Designing a nanobody against muconolactone delta-isomerase

The target was muconolactone delta-isomerase from Sphingomonadaceae, possibly a single domain of the enzyme. The site comprised one face of a helix, the loop following it and a neighboring strand. Every structure and outcome described here was computed, and none was measured.

Target sequence: MDFMVEMEIGVPPDLDAETLADLTRRERERAVEIFEAGDFFQQVWVVPGQRSRIMICSAADAKELHETFQSLPAFPWCRFKVSPLIGQAPGAPICPVD

Starting nanobody: QVQLVEYGGGSVQAGGYLRLSCVASGSDVTIIFAGWYRQAPGKERELVASIIDDDSTKYADSVKGRFTISRDNAKNTVYLQMNSLKPEDTAVYYCAAFITLEGGKKYWGQGTQVTVSS

In silico complex, binder last:
Amino acid sequence: MDFMVEMEIGVPPDLDAETLADLTRRERERAVEIFEAGDFFQQVWVVPGQRSRIMICSAADAKELHETFQSLPAFPWCRFKVSPLIGQAPGAPICPVD
Amino acid sequence: QVQLVEYGGGSVQAGGYLRLSCVASGSDVTIIFAGWYRQAPGKERELVASIIDDDSTKYADSVKGRFTISRDNAKNTVYLQMNSLKPEDTAVYYCAAFITLEGGKKYWGQGTQVTVSS
Repeated sequence: MDFMVEMEIGVPPDLDAETLADLTRRERERAVEIFEAGDFFQQVWVVPGQRSRIMICSAADAKELHETFQSLPAFPWCRFKVSPLIGQAPGAPICPVD
Repeated sequence: QVQLVEYGGGSVQAGGYLRLSCVASGSDVTIIFAGWYRQAPGKERELVASIIDDDSTKYADSVKGRFTISRDNAKNTVYLQMNSLKPEDTAVYYCAAFITLEGGKKYWGQGTQVTVSS
């Protein structure tokens, strides 16, 4: 299944530099593991001027999607808005009349 | 549009060498993550080697010490140097890359056959 995901991150502003650096390192390591393991991250955009991402993700179901996000070290400080997607064949109407 | 194309596959005797290239075509592409994967007949695709934007690398245990991944950003190319090849390395090799054009998207090449004869 494909999902459109809007993610925002807000770490506590008073995290000390060592803790923030460690979180950033662990987050990067986990993200790379997910990229290496398969096609979970299909496409990722930086949103200019925001601490956010827009993503297309692929998972077997919503449970796998959720568990993958839970595995990110920064998960406690992230908000995710998830929209499940259904594929459309090329040439199908853009405006569905049924 | 962006395409990844693998080059350098072929047949070689055990103990031989091959160098695979993965070239990203398209305007103003930048490769930020790249990986080489392989799939033998009847087996699942497996990661062989990966390189990220700070040039950190990872290797499957089966290829450590024999294979080297590298990149040339000026040519938008990722390489896999395969040394001391074994029959067990026989597979179709796929390049995958995460490219910043069009929002940081993962692309796959069509694959190149590597055959190692004993």

Residues are numbered sequentially along each chain, without an antibody numbering scheme. The nanobody's CDR1 and CDR2 loops faced the helix, while CDR3 ran beside the strand. The starting design served as the current lead until a variant improved on it.

The first trial changed Phe98 to Val and Gly103 to Leu in CDR3. Phe98 had packed against the target's Phe35 and Val44, and Gly103 had shared a backbone hydrogen bond with Val44. The pair was predicted to destabilize the complex. No reliable pose emerged, although valine's short reach or leucine's bulk beside the strand could have been responsible.

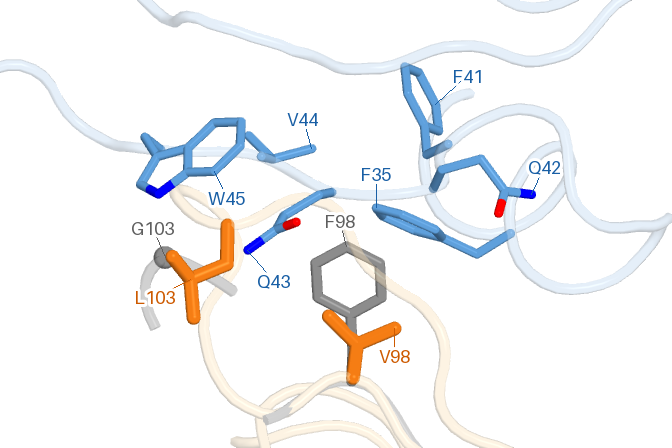
Phe98 to Val and Gly103 to Leu, overlaid on the earlier pose near target Phe35 and Val44, with old side chains gray, new ones orange and target residues blue. Here and below, any dashes link polar atoms that lie close in one sampled model; the discussion ignores those that don't recur across predictions.

The second trial changed Phe33 to Val, Lys58 to Arg, Gly103 to Ser and Lys106 to Arg. Phe33 and Lys58 had touched the target's Glu36, the lysine through a salt bridge, and Gly103 had bonded to Val44. Lys106 had paired with target Asp39 and hydrogen-bonded to the backbone of Phe35 and Gly38. Predicted affinity was higher, and this variant became the current lead.

Val33 now packed on target Phe35, Arg58 bridged to Glu33 as well as Glu36, and Ser103 exchanged the Val44 bond for one to Gln43 while resting on Trp45. Arg106 kept the lysine's interactions, adding packing on Phe35 and Asp39 and a backbone bond to Gln42. Elsewhere in the nanobody, Tyr37 gained a bond to the Phe35 backbone and Asp54 lost its salt bridge to Arg28. Arginine's broad charged group plausibly suited these acidic surroundings, but no change could be credited alone.

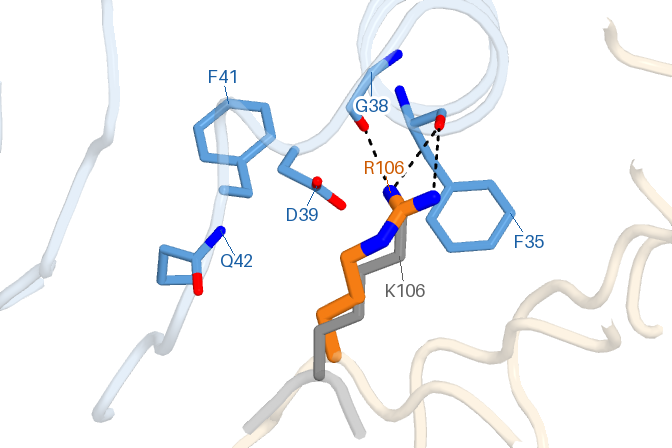
Lys106 to Arg beside target Phe35, Gly38, Asp39 and Gln42.

The third trial changed Val33 to Leu and Gly35 to Ser in CDR1. Val33 had packed on the target's Phe35, which Gly35 only grazed. The variant was predicted to bind much more weakly and could not be placed with confidence. Both replacements were larger, so crowding around the target's ring was a possible cause.

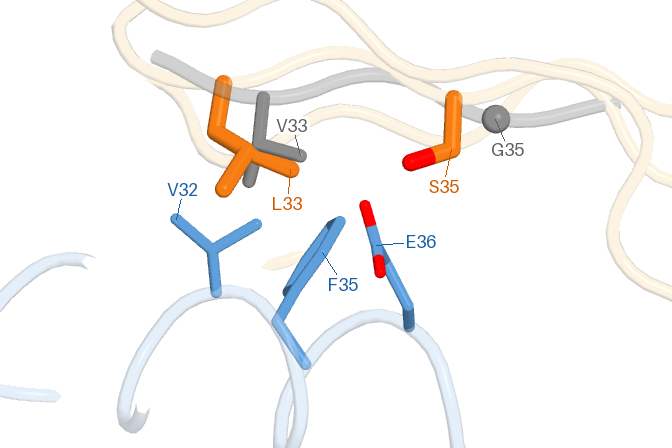
Val33 to Leu and Gly35 to Ser near target Val32, Phe35 and Glu36.

In the fourth trial, Ile52 went to Leu, Arg58 to Gln and Phe98 to Leu. Ile52 had touched the target's Val32, Arg58 had paired with Glu33 and Glu36, and Phe98 had lain against Phe35, Phe41 and Val44. Predicted affinity was far lower, with no dependable pose. Neutral glutamine cannot form a salt bridge, and altered hydrophobic packing may have added to that loss.

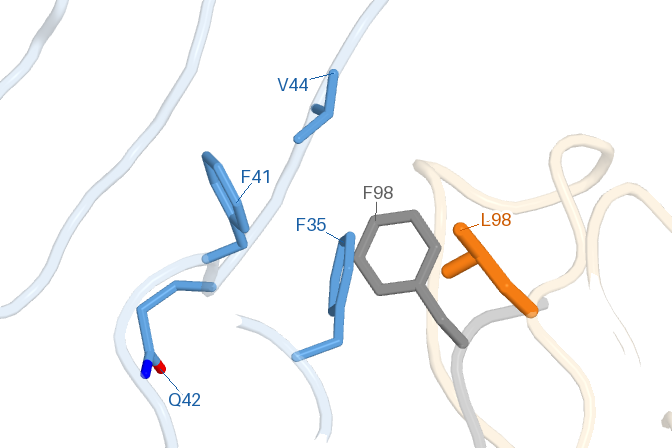
Phe98 to Leu beside target Phe35, Phe41 and Val44.

The fifth trial changed Thr30 to Ile and Gly104 to Ala. Thr30 had made no lasting contact, whereas Gly104 had shared a backbone hydrogen bond with target Val44. These changes were predicted to stabilize the complex and were carried forward. Ile30 remained clear of the target, Ala104 kept the bond, and the nanobody's Asp54 regained its salt bridge to Arg28. Alanine restricts the backbone more than glycine does and may have steadied CDR3.

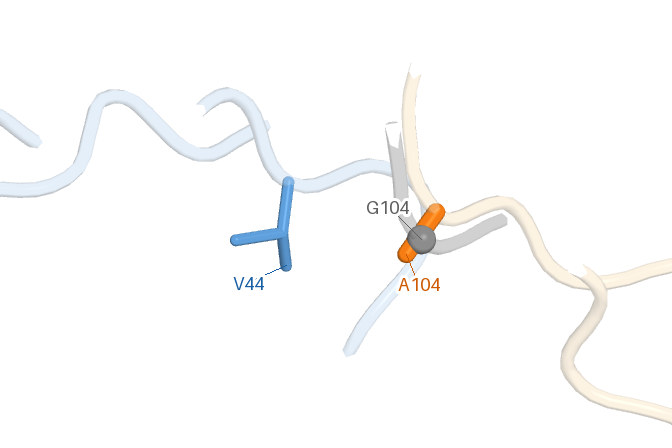
Gly104 to Ala beside target Val44.

The sixth trial changed Val33 to Tyr, Gly35 to Asn, Phe98 to Trp and Arg106 to Ser. All the old residues had bordered the target's Phe35, and Arg106 had also held Asp39. The combination was predicted to destabilize the complex severely. No credible pose was found, perhaps because added bulk crowded Phe35 while serine gave up the arginine's reach and charge.

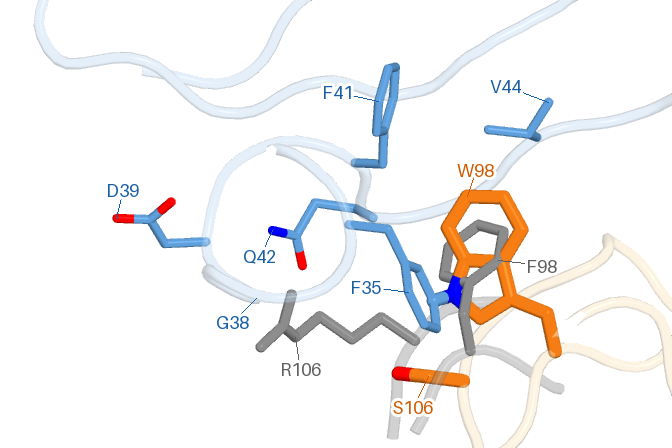
Phe98 to Trp and Arg106 to Ser near target Phe35, Asp39 and Val44.

The seventh trial changed only Ser50 to Val in CDR2. The serine had packed on target Glu36 and hydrogen-bonded to it. The variant was predicted to bind more weakly. Val50 still touched the glutamate but had no hydroxyl to offer, which probably left the carboxylate short of a polar partner.

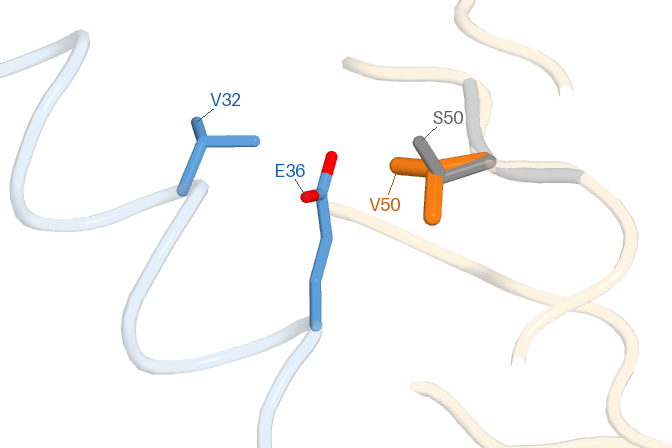
Ser50 to Val beside target Val32 and Glu36.

The eighth trial changed only Ile52 to Thr, where isoleucine had packed on the target's Val32. Predicted affinity was higher, and Thr52 joined the current lead. It touched the same valine, so the contacts did not explain the gain. A smaller, more polar branched side chain may simply have fitted this largely charged helix face better.

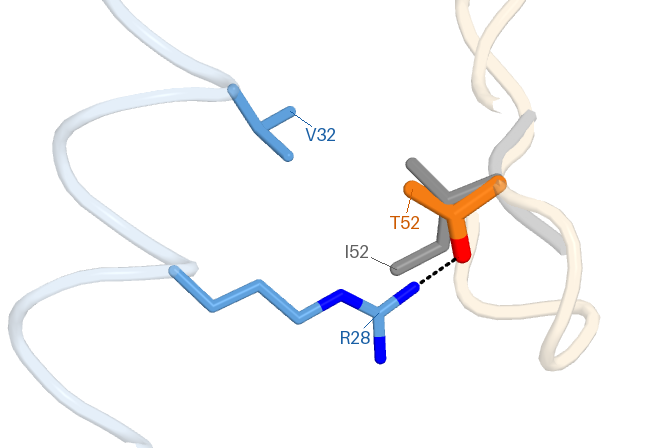
Ile52 to Thr beside target Arg28 and Val32.

The ninth trial changed Ser50 to Thr, Thr52 to His, Arg58 to Leu and Arg106 to Gly. Ser50 and Arg58 had held the target's Glu36, Thr52 had touched Val32, and Arg106 had gripped Asp39 and the nearby backbone. Much weaker binding was predicted, and the pose was uncertain. Removing both arginines from an acidic site was the likeliest cause.

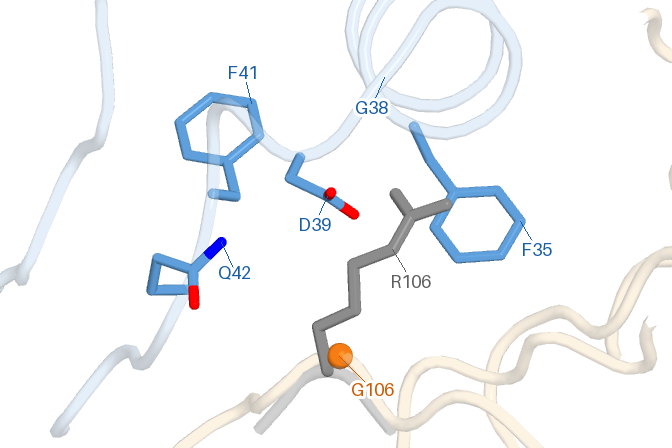
Arg106 to Gly, overlaid on the earlier pose near target Phe35, Gly38 and Asp39.

In the tenth trial, Asp54 went to Phe, Ala96 to Leu, Phe98 to Tyr and Ser103 to Thr. Asp54 had paired with target Arg28, Ala96 had brushed Phe35, Phe98 had packed on Phe35, Phe41 and Val44, and Ser103 had contacted Gln43 and Trp45. Predicted affinity fell sharply, and no convincing pose remained. The lost charge pair and extra bulk near Phe35 could each have contributed.

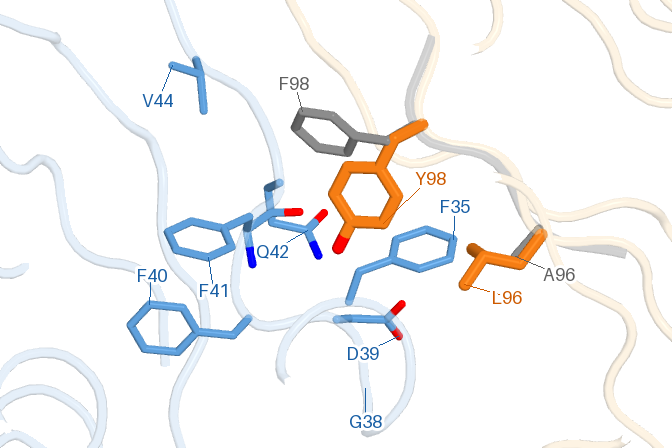
Phe98 to Tyr and Ala96 to Leu, overlaid on the earlier pose near target Phe35, Phe41 and Val44.

The eleventh trial changed Phe98 to Ser, Ser103 to Thr and Lys105 to Pro. Phe98 had covered the hydrophobic patch around target Phe35, Ser103 had bonded to Gln43, and Lys105 had leaned on that glutamine. The set was predicted to destabilize the complex greatly, leaving its geometry unresolved. Serine offers little hydrophobic surface, and proline may have distorted CDR3 beside the strand.

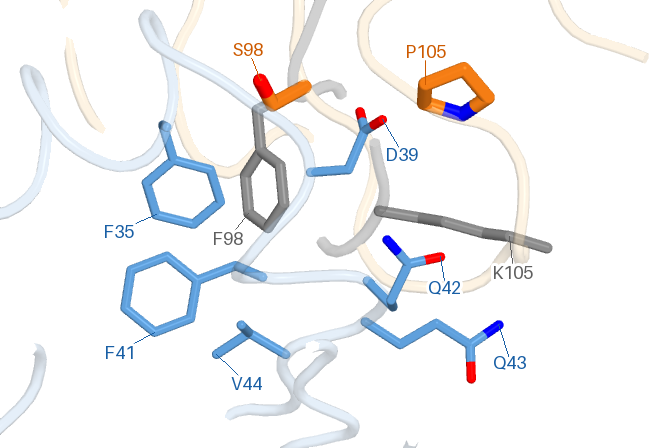
Phe98 to Ser and Lys105 to Pro near target Phe35, Gln43 and Val44.

The twelfth trial changed Val33 back to Phe, and Phe98 to Leu. Both old residues had packed on the target's Phe35, with Phe98 also reaching Phe41 and Val44. Predicted affinity was much lower. Phe33 spread over Val32, Phe35 and Glu36, Leu98 touched only Phe35, and the nanobody's Arg106 lost its packing on that ring. The rearrangement may have fitted less snugly, despite the wider contact at position 33.

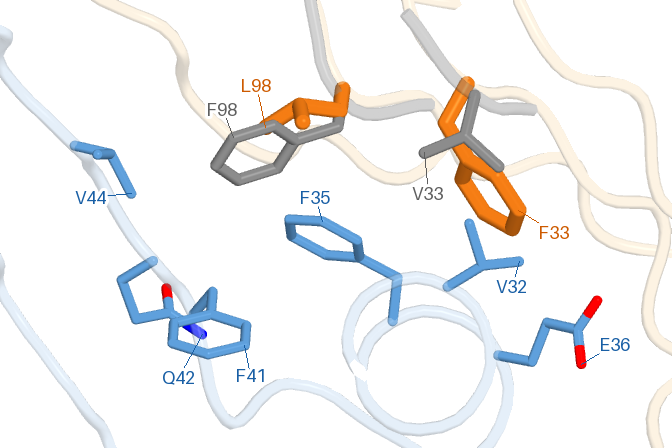
Val33 to Phe and Phe98 to Leu near target Val32, Phe35, Glu36 and Val44.

The thirteenth trial changed Gly35 to Arg, Phe98 to Met and Arg106 to Tyr. Gly35 had skimmed the target's Phe35, Phe98 had packed on it and its neighbors, and Arg106 had anchored the loop at Asp39. The variant was predicted to bind far more weakly and had no trustworthy pose. Arginine may have lacked room at position 35, and tyrosine could not replace the salt bridge.

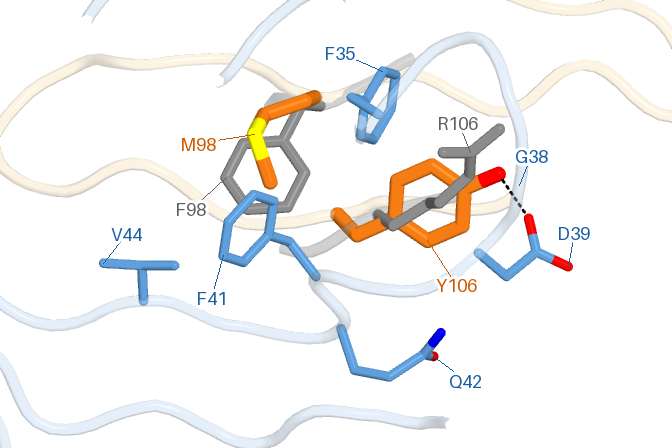
Phe98 to Met and Arg106 to Tyr near target Phe35, Asp39 and Val44.

The fourteenth trial changed Phe98 to Met and Leu101 to Asp. Phe98 had touched target Phe35, Phe41 and Val44, while Leu101 had no persistent partner. The pair was predicted to stabilize the complex and entered the current lead. Met98 packed only on Phe35, Asp101 stayed free, and Arg106 gained packing on Gln42. These contacts did not clearly explain the gain, though flexible methionine may have settled well against the ring. Its acceptance here suggested that the previous trial had suffered from its other changes.

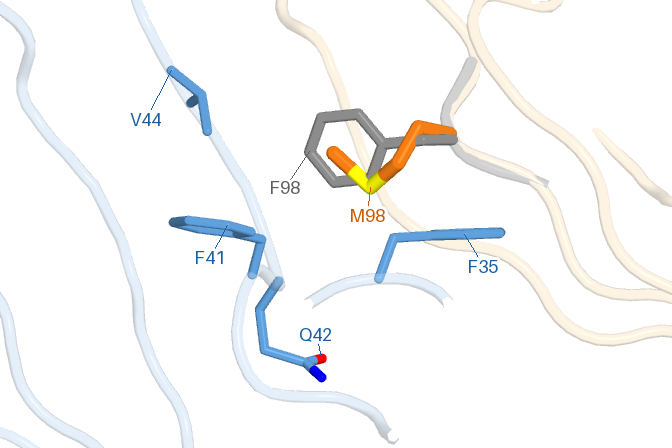
Phe98 to Met beside target Phe35, Phe41 and Val44.

The fifteenth trial changed Ala34 to Tyr, Gly35 to Pro, Asp54 to Arg and Arg58 to Thr. Ala34 and Gly35 had lain just within reach of target Phe35, and Asp54 and Arg58 had paired with Arg28 and Glu36, respectively. Predicted affinity dropped steeply, without a reliable pose. Arg54 would have faced a like charge, threonine lacked the charge to pair with Glu36, and proline may have strained CDR1.

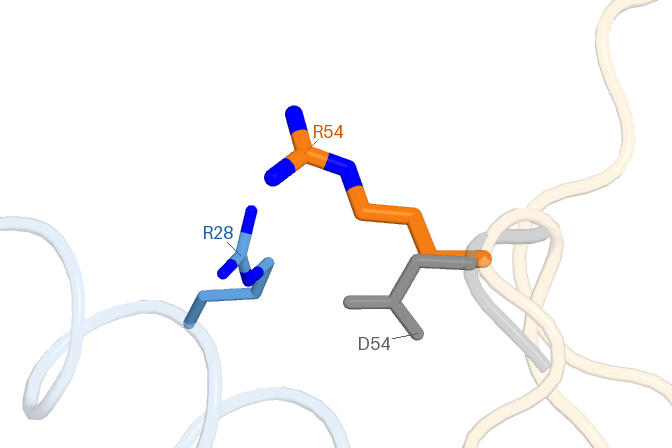
Asp54 to Arg, overlaid on the earlier pose beside target Arg28.

The sixteenth trial changed Asp54 to Tyr and Arg58 to Gly, at the positions that had formed salt bridges with target Arg28 and Glu36. This was predicted to destabilize the complex strongly, and the nanobody could not be confidently positioned. Neither replacement was charged, which suggested that at least one of these bridges mattered.

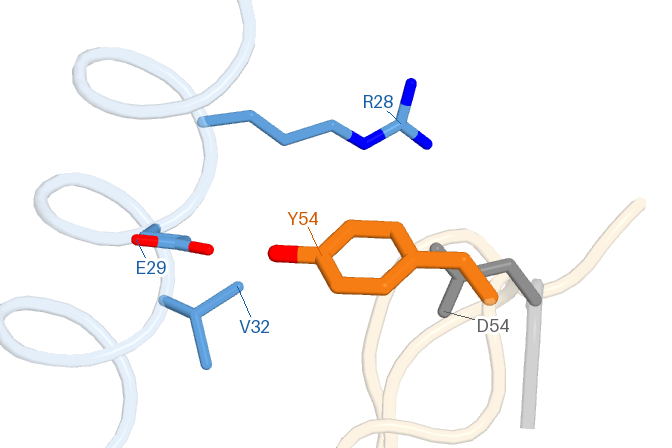
Asp54 to Tyr near target Arg28, Glu29 and Val32.

The seventeenth trial changed Asp54 to Glu, Thr100 to Leu and Lys105 to Arg. Asp54 had paired with target Arg28, Thr100 had made no regular contact, and Lys105 had packed on Gln43. The variant was predicted to bind more tightly, and its changes were kept. Glu54 preserved the salt bridge, Leu100 found no steady partner, and Arg105 added a hydrogen bond to Gln43. That bond may have helped, although its effect was not isolated.

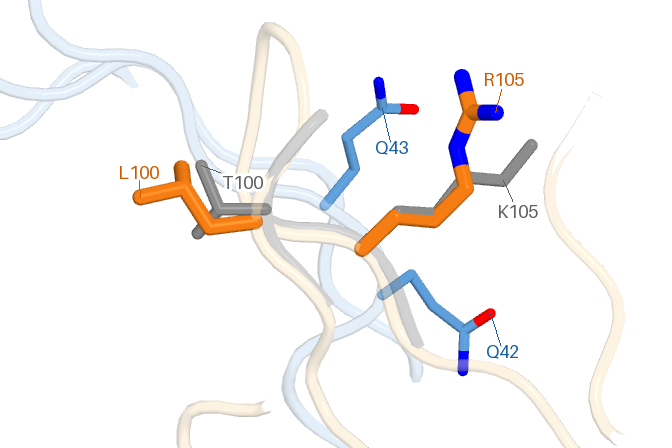
Lys105 to Arg and Thr100 to Leu near target Gln42 and Gln43.

This variant was the best overall, with a confidently modelled interface and a predicted affinity far above that of the starting design.

Final nanobody: QVQLVEYGGGSVQAGGYLRLSCVASGSDVIIIVAGWYRQAPGKERELVASITDEDSTRYADSVKGRFTISRDNAKNTVYLQMNSLKPEDTAVYYCAAMILDESARRYWGQGTQVTVSS

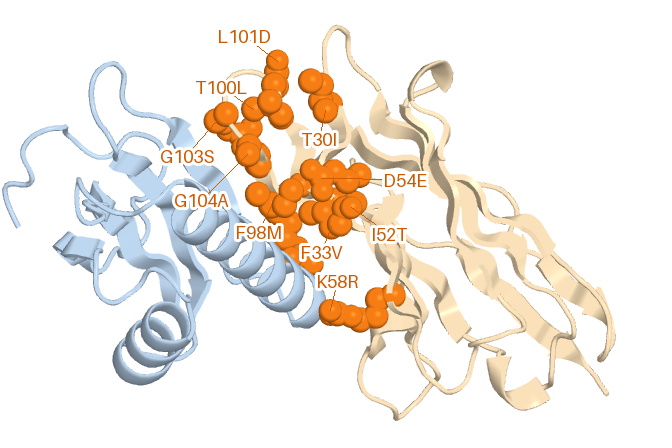
The final complex, with the target pale blue, the nanobody pale orange and side chains that differ from the start as orange spheres.

Along the target's helix, the predictions favored complementary charge and modest size. Acidic residues at nanobody positions 53 and 54 met Arg28, the small Thr52 met Val32, and Arg58 and the Ser50 hydroxyl held Glu36, supported by framework Tyr37 and Leu47. Target Phe35 was best served by Val33 and flexible, hydrophobic Met98, with small residues at nanobody positions 34, 35 and 96.

At the loop and strand, the predictions favored nanobody Arg106 and Trp108 against Asp39, Ser103 and Arg105 bonding to Gln43, and a small residue at position 104 pairing with the Val44 backbone. They argued against removing the Ser50 hydroxyl, losing the charge at positions 54, 58 or 106, and adding bulk around target Phe35. Only the preferences at positions 50 and 52 came from single changes, so the others remained inferences from combinations.